The target is small ribosomal subunit protein uS15 from Dehalococcoides mccartyi.

Target sequence: MDKQEKSLIINEFKKSENDTGSTEVQVALLTARIHQLTTHMIANKHDFHTKRSLLTLVGRRRRLLSYMRNNNGAGYQELIANLGLRK

Starting nanobody binder, numbered sequentially along its chain: EVQLVESGGGVVQPGRSLRLSCAASGFIIYITNLHWVRQAPGKGLEWIGNIELDENIDYNPSLKSLVTISRDDSTNTLYLQMNSLRAEDTAIYYCARVKGKSSSSGYLYEYVISWGKGTLVTVSS

The predicted pose of the binder on its target:
Amino acid sequence: MDKQEKSLIINEFKKSENDTGSTEVQVALLTARIHQLTTHMIANKHDFHTKRSLLTLVGRRRRLLSYMRNNNGAGYQELIANLGLRK
Amino acid sequence: EVQLVESGGGVVQPGRSLRLSCAASGFIIYITNLHWVRQAPGKGLEWIGNIELDENIDYNPSLKSLVTISRDDSTNTLYLQMNSLRAEDTAIYYCARVKGKSSSSGYLYEYVISWGKGTLVTVSS
């Protein structure tokens, strides 16, 4: 994920002008990276290193979302809706 | 700067197919909720469908057999494929960027953040 793409995602999900590390931003960045790795896996089924990276990122996102759900339920609902994660 | 630019509209004969494009800039389309909406002359807005992350697509049940929504993440572009066009499909077609927000009572609602300028489709013999 290049610098421009990362900046666009941060700007979309930031909670304040200088926010680069809130839970919302971190989950959004993980979600974008997971999407990129998933796309790569569809094209390259035998890349086990990418598969391990994907599983690691999914686990990290799950922990952040669990934290957010327990501490900011309204913000959690907004975030999963805006990222299309509500399944 | 956020922009949505629709293109691909024009005059087509009934029964033909047409593909519309929505070029997005200033945001990443695969982590947003994008919709296609149309407005026929003298009518209100009609929702066509939306696409979310992982290509979860919902369609207006009345249009489901006639339209296909797709996305090209590498060009940041949303597409609407329309088949078997009829005179009643004459409309301005918009793409719209939608976000959810929780009310103070905890209910989630959706609102349009930005609209494209639209592209006119005229179905005429």

All structures and binding effects described here are computed predictions, not laboratory measurements.

## Variant 1

After Leu53Phe, Arg97Tyr and Lys99Asn, the binder is predicted to hold the target far more loosely than the starting design, which remains the baseline.

In that design, binder Leu53 rests against target His35, while Arg97 and Lys99 in the binder's CDR3 loop form salt bridges with target Glu12. The variant cannot be placed reliably on the target. Removing the positive charges that face Glu12 is a plausible cause, though the bulkier Phe53 may contribute.

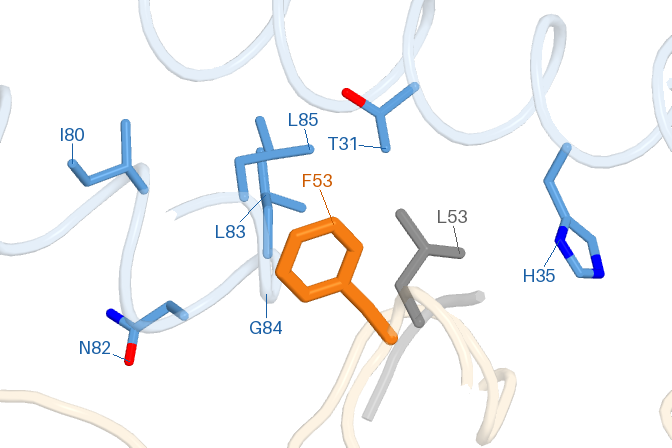
Leu53Phe laid onto the baseline pose near target His35 and Leu83, with the old side chain gray, the new one orange and target residues blue. Here and below, any dashes link polar atoms that lie close in one sampled model; the discussion ignores those that don't recur across predictions.

## Variant 2

The changes are Tyr30Phe, Leu53Glu and Leu108Gly. Predicted affinity worsens greatly, and the baseline stays.

Binder Tyr30 normally lies against target Ala32 and His35 and hydrogen-bonds to Gln36, while binder Leu108 leans on target Glu78. The changes remove a hydroxyl, put a charge in place of nonpolar Leu53 and delete the side chain at 108. No dependable pose emerges, and their separate costs are unknown.

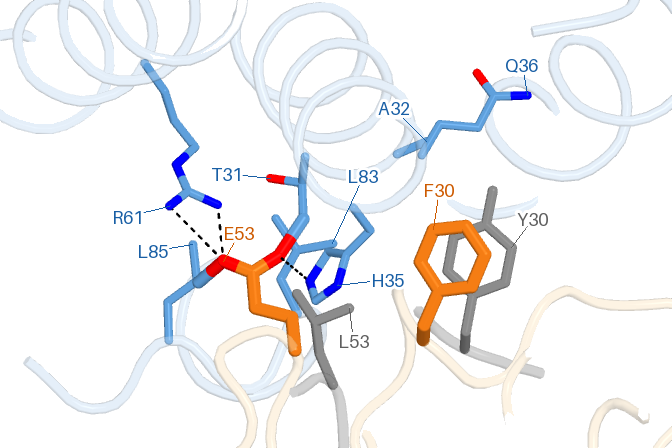
Tyr30Phe and Leu53Glu, with target Ala32, His35 and Gln36.

## Variant 3

In the model, the Gly100Arg variant seems to bind more strongly than the baseline, and it becomes the new baseline.

Binder Gly100 offers only a backbone hydrogen bond to target Asn82. Arginine keeps it, packs against target Ala81 and hydrogen-bonds to that residue's backbone. Giving this position a side chain apparently outweighs the drawbacks: the new positive charge sits near target Arg86, and binder Ser102 loses its hydrogen bond to the backbone of target Ala74.

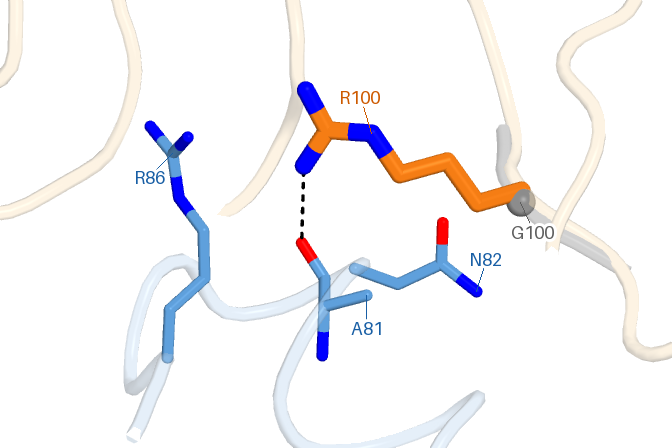
Gly100Arg, with target Ala81, Asn82 and Arg86.

## Variant 4

For Ile29Leu, Leu53Ile and Ser102Tyr, computed binding is essentially unaltered, so the baseline stands.

Binder position 29 has no lasting contact either way, and Ile53 meets target His35 as leucine does. Binder Tyr102 extends the packing from target Glu78 to Ala74 and Gln77. Elsewhere, binder Thr32 reaches target Glu12 and binder Asn33 bonds to the backbone of target Asn82, while binder Glu52 leaves target Gly84. A broader footprint need not bring a predicted gain.

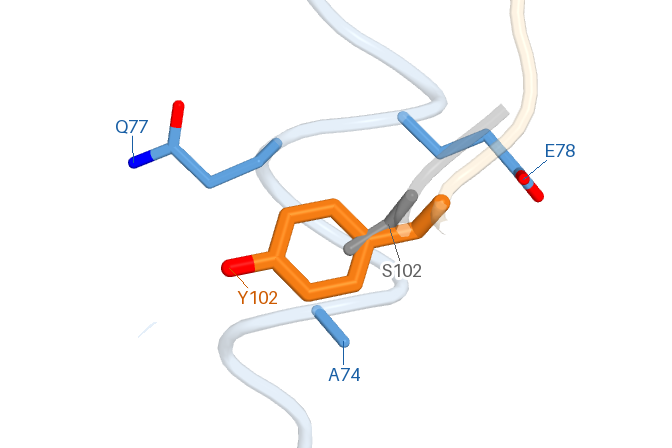
Ser102Tyr, with target Ala74, Gln77 and Glu78.

## Variant 5

The thing to know about Ile28Arg, Tyr30Thr and Asn56His is that together they sharply weaken the predicted interaction. They are dropped.

In the baseline's CDR1 loop, Ile28 packs against target Glu5 and Leu8, and the Tyr30 ring covers target Ala32 and His35. Binder Asn56 has no regular partner. The variant finds no convincing pose, perhaps because charged arginine and short threonine replace that packing poorly.

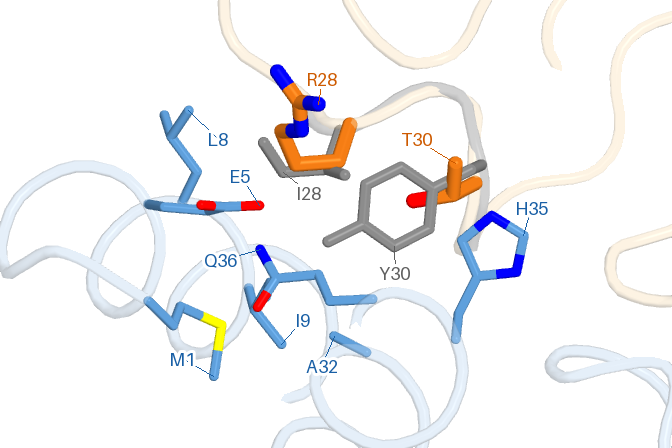
Ile28Arg and Tyr30Thr, with target Glu5, Leu8, Ala32 and His35.

## Variant 6

After Ile28Ala, the binder is expected to hold on more loosely than the baseline, so isoleucine stays.

Where isoleucine packs against target Glu5 and Leu8, alanine only grazes Leu8. Binder Tyr30 gains packing on target Glu5, but this does not compensate. Because the change stands alone, it suggests that position 28 needs enough nonpolar bulk to reach this target helix.

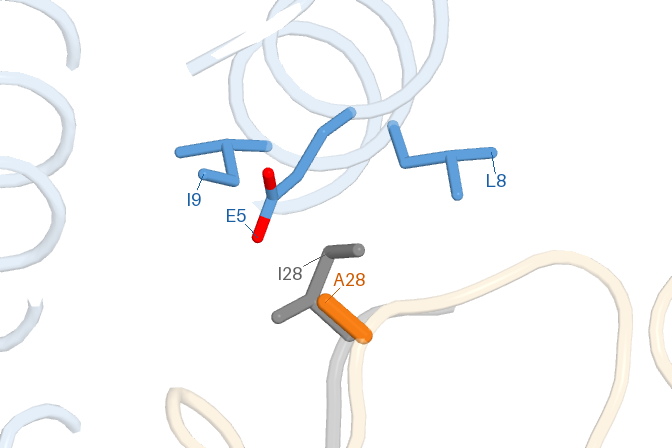
Ile28Ala, with target Glu5, Leu8 and Ile9.

## Variant 7

The variant with Ile28Val, Lys99Arg and Lys101Arg appears, in the prediction, to bind about as strongly as the baseline, which is retained.

Binder Val28 reaches target Glu5, Leu8 and Ile9, so a smaller branched side chain seems sufficient. Binder Arg99 preserves the salt bridge to target Glu12, though not lysine's packing or its bond to the backbone there. Binder position 101 only brushes target Glu78 with either residue.

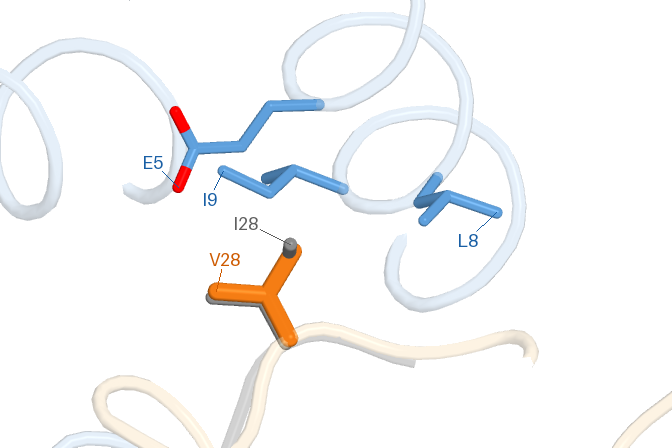
Ile28Val, with target Glu5, Leu8 and Ile9.

## Variant 8

Computed binding for Phe27Tyr, Tyr30Phe and Leu53Asp is far weaker, and the changes are discarded.

Binder Phe27 only skims target Leu8 and Glu12 in the baseline, while binder Tyr30 hydrogen-bonds to target Glu5 and Gln36. As in variant 2, an acid replaces the leucine beside target His35 and no reliable pose results. Lost nonpolar packing could explain both cases, but both also carry Tyr30Phe, so neither isolates the cause.

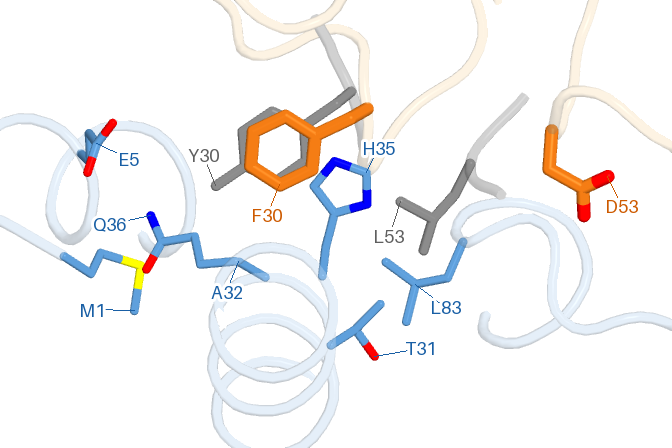
Tyr30Phe and Leu53Asp, with target Glu5, Ala32, His35 and Gln36.

## Variant 9

Taken together, Ile31Arg, Asp58Ser and Arg97Leu greatly weaken the modelled interaction. The baseline is unchanged.

Binder Ile31 sits in a hydrophobic patch formed by target Ile9, Phe13, Ala32 and Leu83, where burying arginine's charge would probably be costly. Arg97Leu also removes a salt-bridge partner of target Glu12, whereas binder Asp58 has no stable contact to lose. The variant has no trustworthy pose against which to check these explanations.

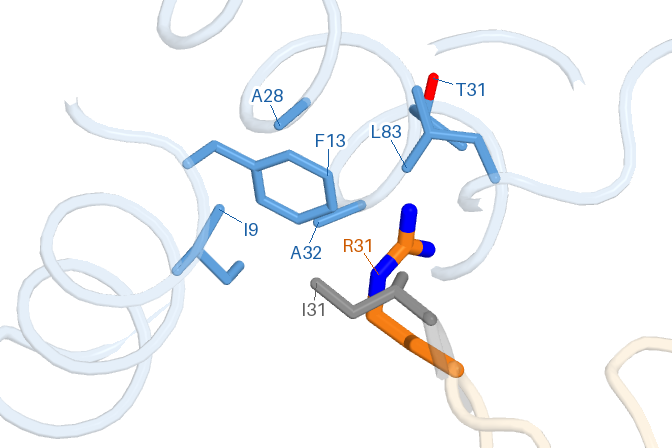
Ile31Arg, with target Ile9, Phe13, Ala32 and Leu83.

## Variant 10

The changes are Tyr30Phe, Leu34Val and Ser102Tyr. Predicted affinity improves, and they join Gly100Arg in the baseline.

Binder Phe30 keeps the ring against target Ala32 and His35 while giving up the hydrogen bonds to Glu5 and Gln36, which therefore look dispensable. Binder Tyr102 packs on target Gln77 and Glu78, and binder position 34 stays out of steady contact. The shifts at binder Thr32, Asn33 and Glu52 repeat those of variant 4, which brings no gain, so the contacts do not reveal which change helps.

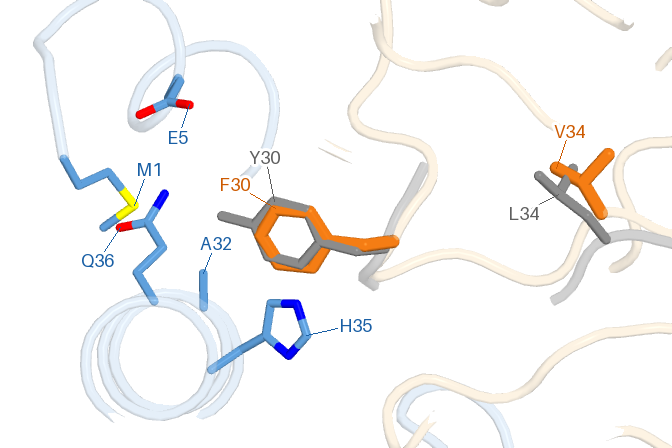
Tyr30Phe and Leu34Val, with target Glu5, Ala32, His35 and Gln36.

## Variant 11

After Phe27Tyr, Ile28Phe and Phe30Ser, the binder's predicted hold is far looser than the baseline's, and none is kept.

No credible pose is found. Serine is probably too small to replace the ring against target Ala32 and His35. Phenylalanine may also fit less well than isoleucine beside target Glu5 and Leu8, while binder position 27 has only marginal contact to begin with.

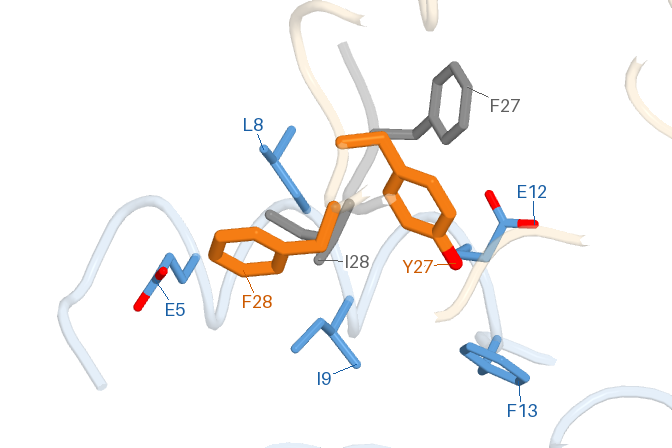
Ile28Phe and Phe27Tyr laid onto the baseline pose, with target Glu5, Leu8 and Glu12.

## Variant 12

With Phe30Tyr, Thr32Ser and Glu55Gly, the modelled variant seems to bind about as strongly as the baseline, which carries on.

Binder Tyr30 regains the hydrogen bond to target Gln36 and retains the ring's packing. Binder Ser32 trades threonine's packing on target Glu12 for a hydrogen bond, and binder position 55 has no steady partner. The result fits the idea that the ring at 30 matters more than its hydroxyl.

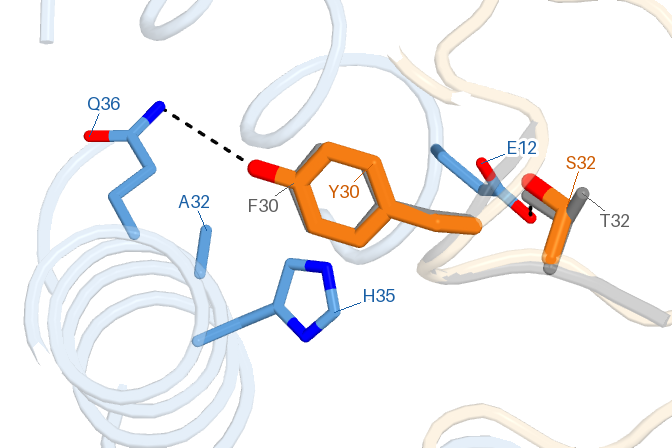
Phe30Tyr and Thr32Ser, with target Glu12, Ala32, His35 and Gln36.

## Variant 13

Computed binding for Asp58Ser is about the same, and the baseline keeps aspartate.

Neither residue at this position in the binder's CDR2 loop makes lasting contact with the target. This suggests that the large loss in variant 9 comes from Ile31Arg, Arg97Leu or both.

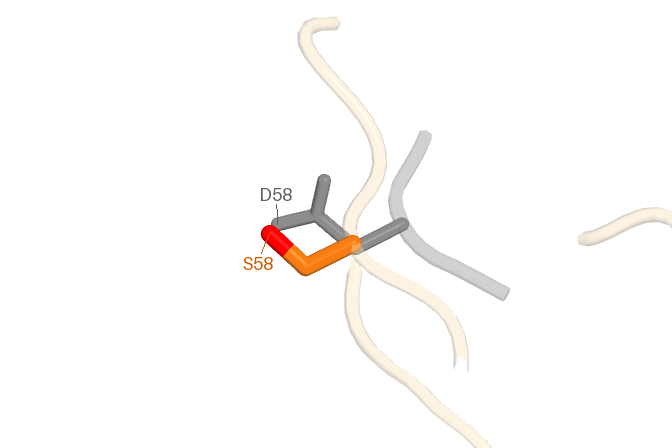
Asp58Ser, with no target residue close enough to be drawn.

## Variant 14

The main point about Phe30Gln, Lys99Asn and Tyr102His is that they severely weaken the predicted interaction. The baseline stays.

The binder loses its ring against target Ala32 and His35 and a positive charge facing target Glu12, and has a smaller ring to offer target Gln77 and Glu78. Its placement becomes uncertain. Lys99Asn also appears in variant 1, again with a large loss, but never on its own.

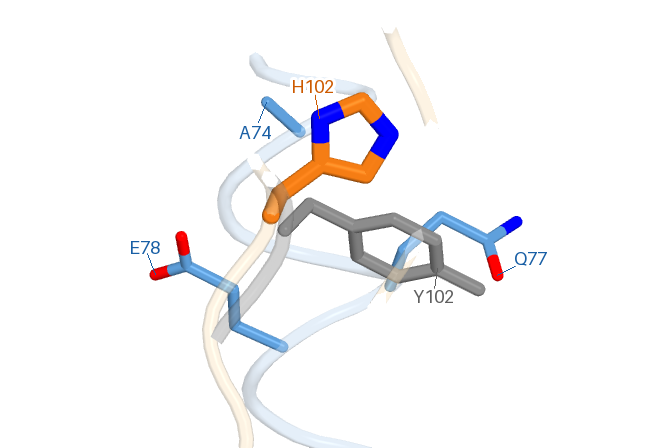
Tyr102His, with target Ala74, Gln77 and Glu78.

## Variant 15

After Ser104Gly, the binder is predicted to hold on about as tightly as the baseline, and the change is not adopted.

Although position 104 lies in the binder's CDR3, neither serine nor glycine engages the target steadily. Removing the side chain therefore seems to cost little, and any added flexibility brings no evident benefit.

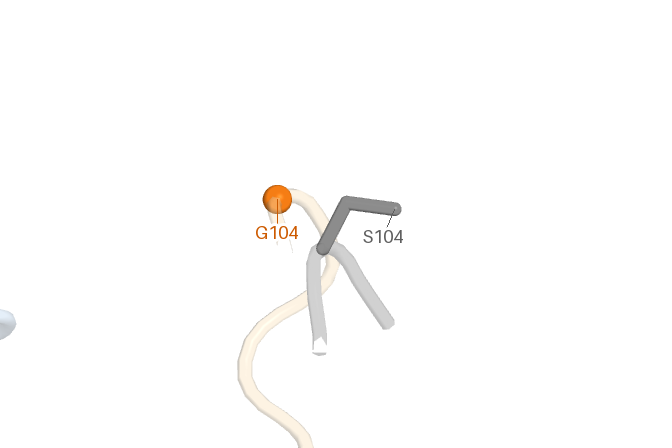
Ser104Gly, with no target residue near enough to be shown.

## Variant 16

The changes are Phe30Trp, Leu53Trp and Arg97Gly. Expected affinity falls steeply, and the baseline stands.

Binder Phe30 and Leu53 both press on target His35, so tryptophans at both positions could crowd it. Glycine at 97 also eliminates a salt bridge to target Glu12. Without a reliable pose, crowding cannot be told apart from the loss of charge.

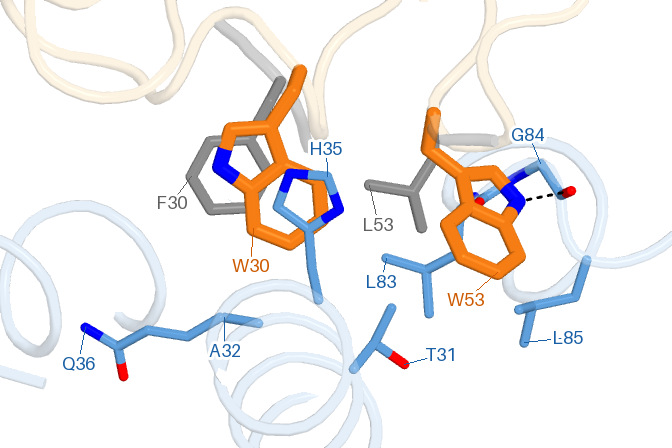
Leu53Trp and Phe30Trp, with target Ala32, His35 and Leu83.

## Variant 17

The Phe30Thr variant appears in the model to bind far less strongly than the baseline, so phenylalanine stays.

Threonine still touches target His35 but no longer covers Ala32. The effect spreads to binder Ile31, which gains target Ile9 but loses target Ala28, Thr31 and Leu83. The ring thus seems both to pack directly and to seat its neighbor in the hydrophobic patch. Its removal may also account for much of the loss in variants 5, 11 and 14.

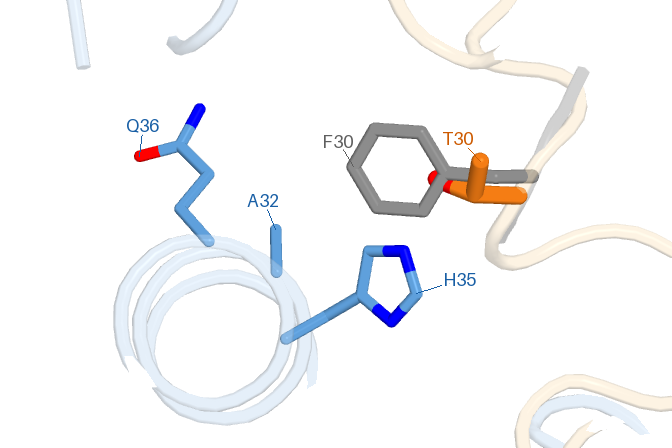
Phe30Thr, with target Ala32, His35 and Gln36.

## Variant 18

For Lys99Arg, Arg100Leu and Leu108Tyr, computed binding is roughly unaltered, and the baseline remains.

Binder Arg99 maintains the salt bridge to target Glu12 and bonds to its backbone. Binder Leu100 loses the hydrogen bond to target Ala81 but still packs there, hinting that packing matters more than charge at 100. Binder Tyr108 keeps contact with target Ala81 and adds hydrogen bonding to Gln77 and packing on Gln77 and Arg86. Gains and losses could be cancelling.

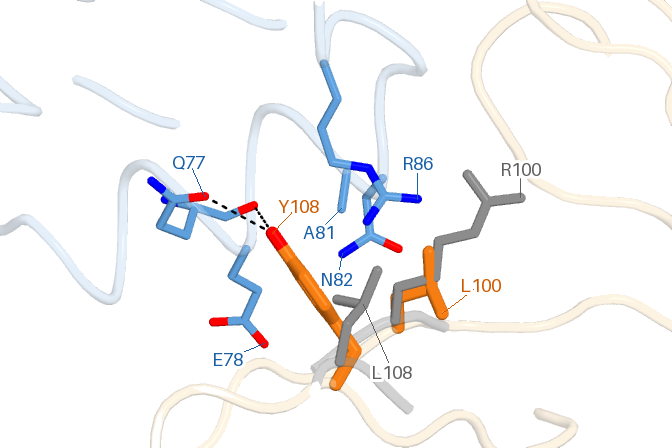
Arg100Leu and Leu108Tyr, with target Gln77, Ala81, Asn82 and Arg86.

## Variant 19

The thing to know about Glu52Asp, Leu53Ile and Tyr102Leu is that together they strengthen the predicted interaction. They enter the baseline.

Binder Asp52 gives up a glancing contact with target Gly84. Binder Ile53 still packs on target His35 and now hydrogen-bonds to it through its own backbone. Binder Leu102 packs on target Ala74 instead of Gln77 and keeps the contacts with Glu78, while binder Ile28 and Ile31 both gain target Ile9. The whole binder may sit more snugly, but no single change can take the credit.

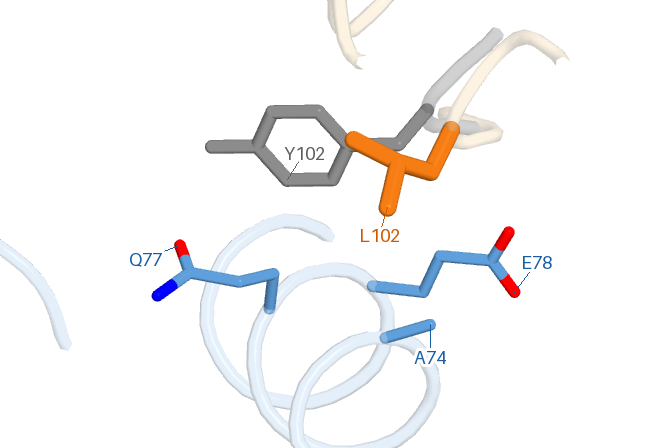
Tyr102Leu, with target Ala74, Gln77 and Glu78.

## What the predictions favor

Variant 19 is the best design overall, with a confidently modelled interface and far stronger predicted binding than the start. Relative to the starting design, it carries Tyr30Phe, Leu34Val, Glu52Asp, Leu53Ile, Gly100Arg and Ser102Leu.

Final sequence: EVQLVESGGGVVQPGRSLRLSCAASGFIIFITNVHWVRQAPGKGLEWIGNIDIDENIDYNPSLKSLVTISRDDSTNTLYLQMNSLRAEDTAIYYCARVKRKLSSSGYLYEYVISWGKGTLVTVSS

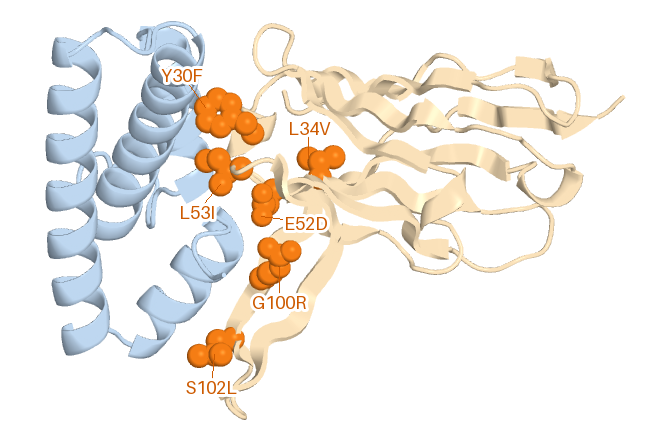
The whole final complex, with the target pale blue, the binder pale orange and side chains that differ from the start as orange spheres.

The predictions favor a nonpolar cluster in the binder's CDR1. Position 28 suits isoleucine or valine against target Glu5, Leu8 and Ile9. Position 30 suits phenylalanine or tyrosine over target Ala32 and His35, and binder Ile31 fills the patch around target Phe13 and Leu83. Target His35 is also met by binder leucine or isoleucine at 53 and by a hydrogen bond from framework Asp73.

In CDR3, they favor positive charges facing target Glu12, with arginine at 97 and lysine or arginine at 99. Position 100 does well with a side chain that reaches target Ala81, and 102 accommodates leucine or tyrosine against target Glu78. The binder's backbone at these positions hydrogen-bonds to target Asn82 and Glu78, respectively.

The clearest changes to avoid, each tested alone, are shrinking binder position 28 to alanine and replacing the ring at 30 with threonine. Arginine at 31, acids or large aromatics at 53, and uncharged residues at 97 or 99 also accompany large predicted losses, though only in combination with other changes.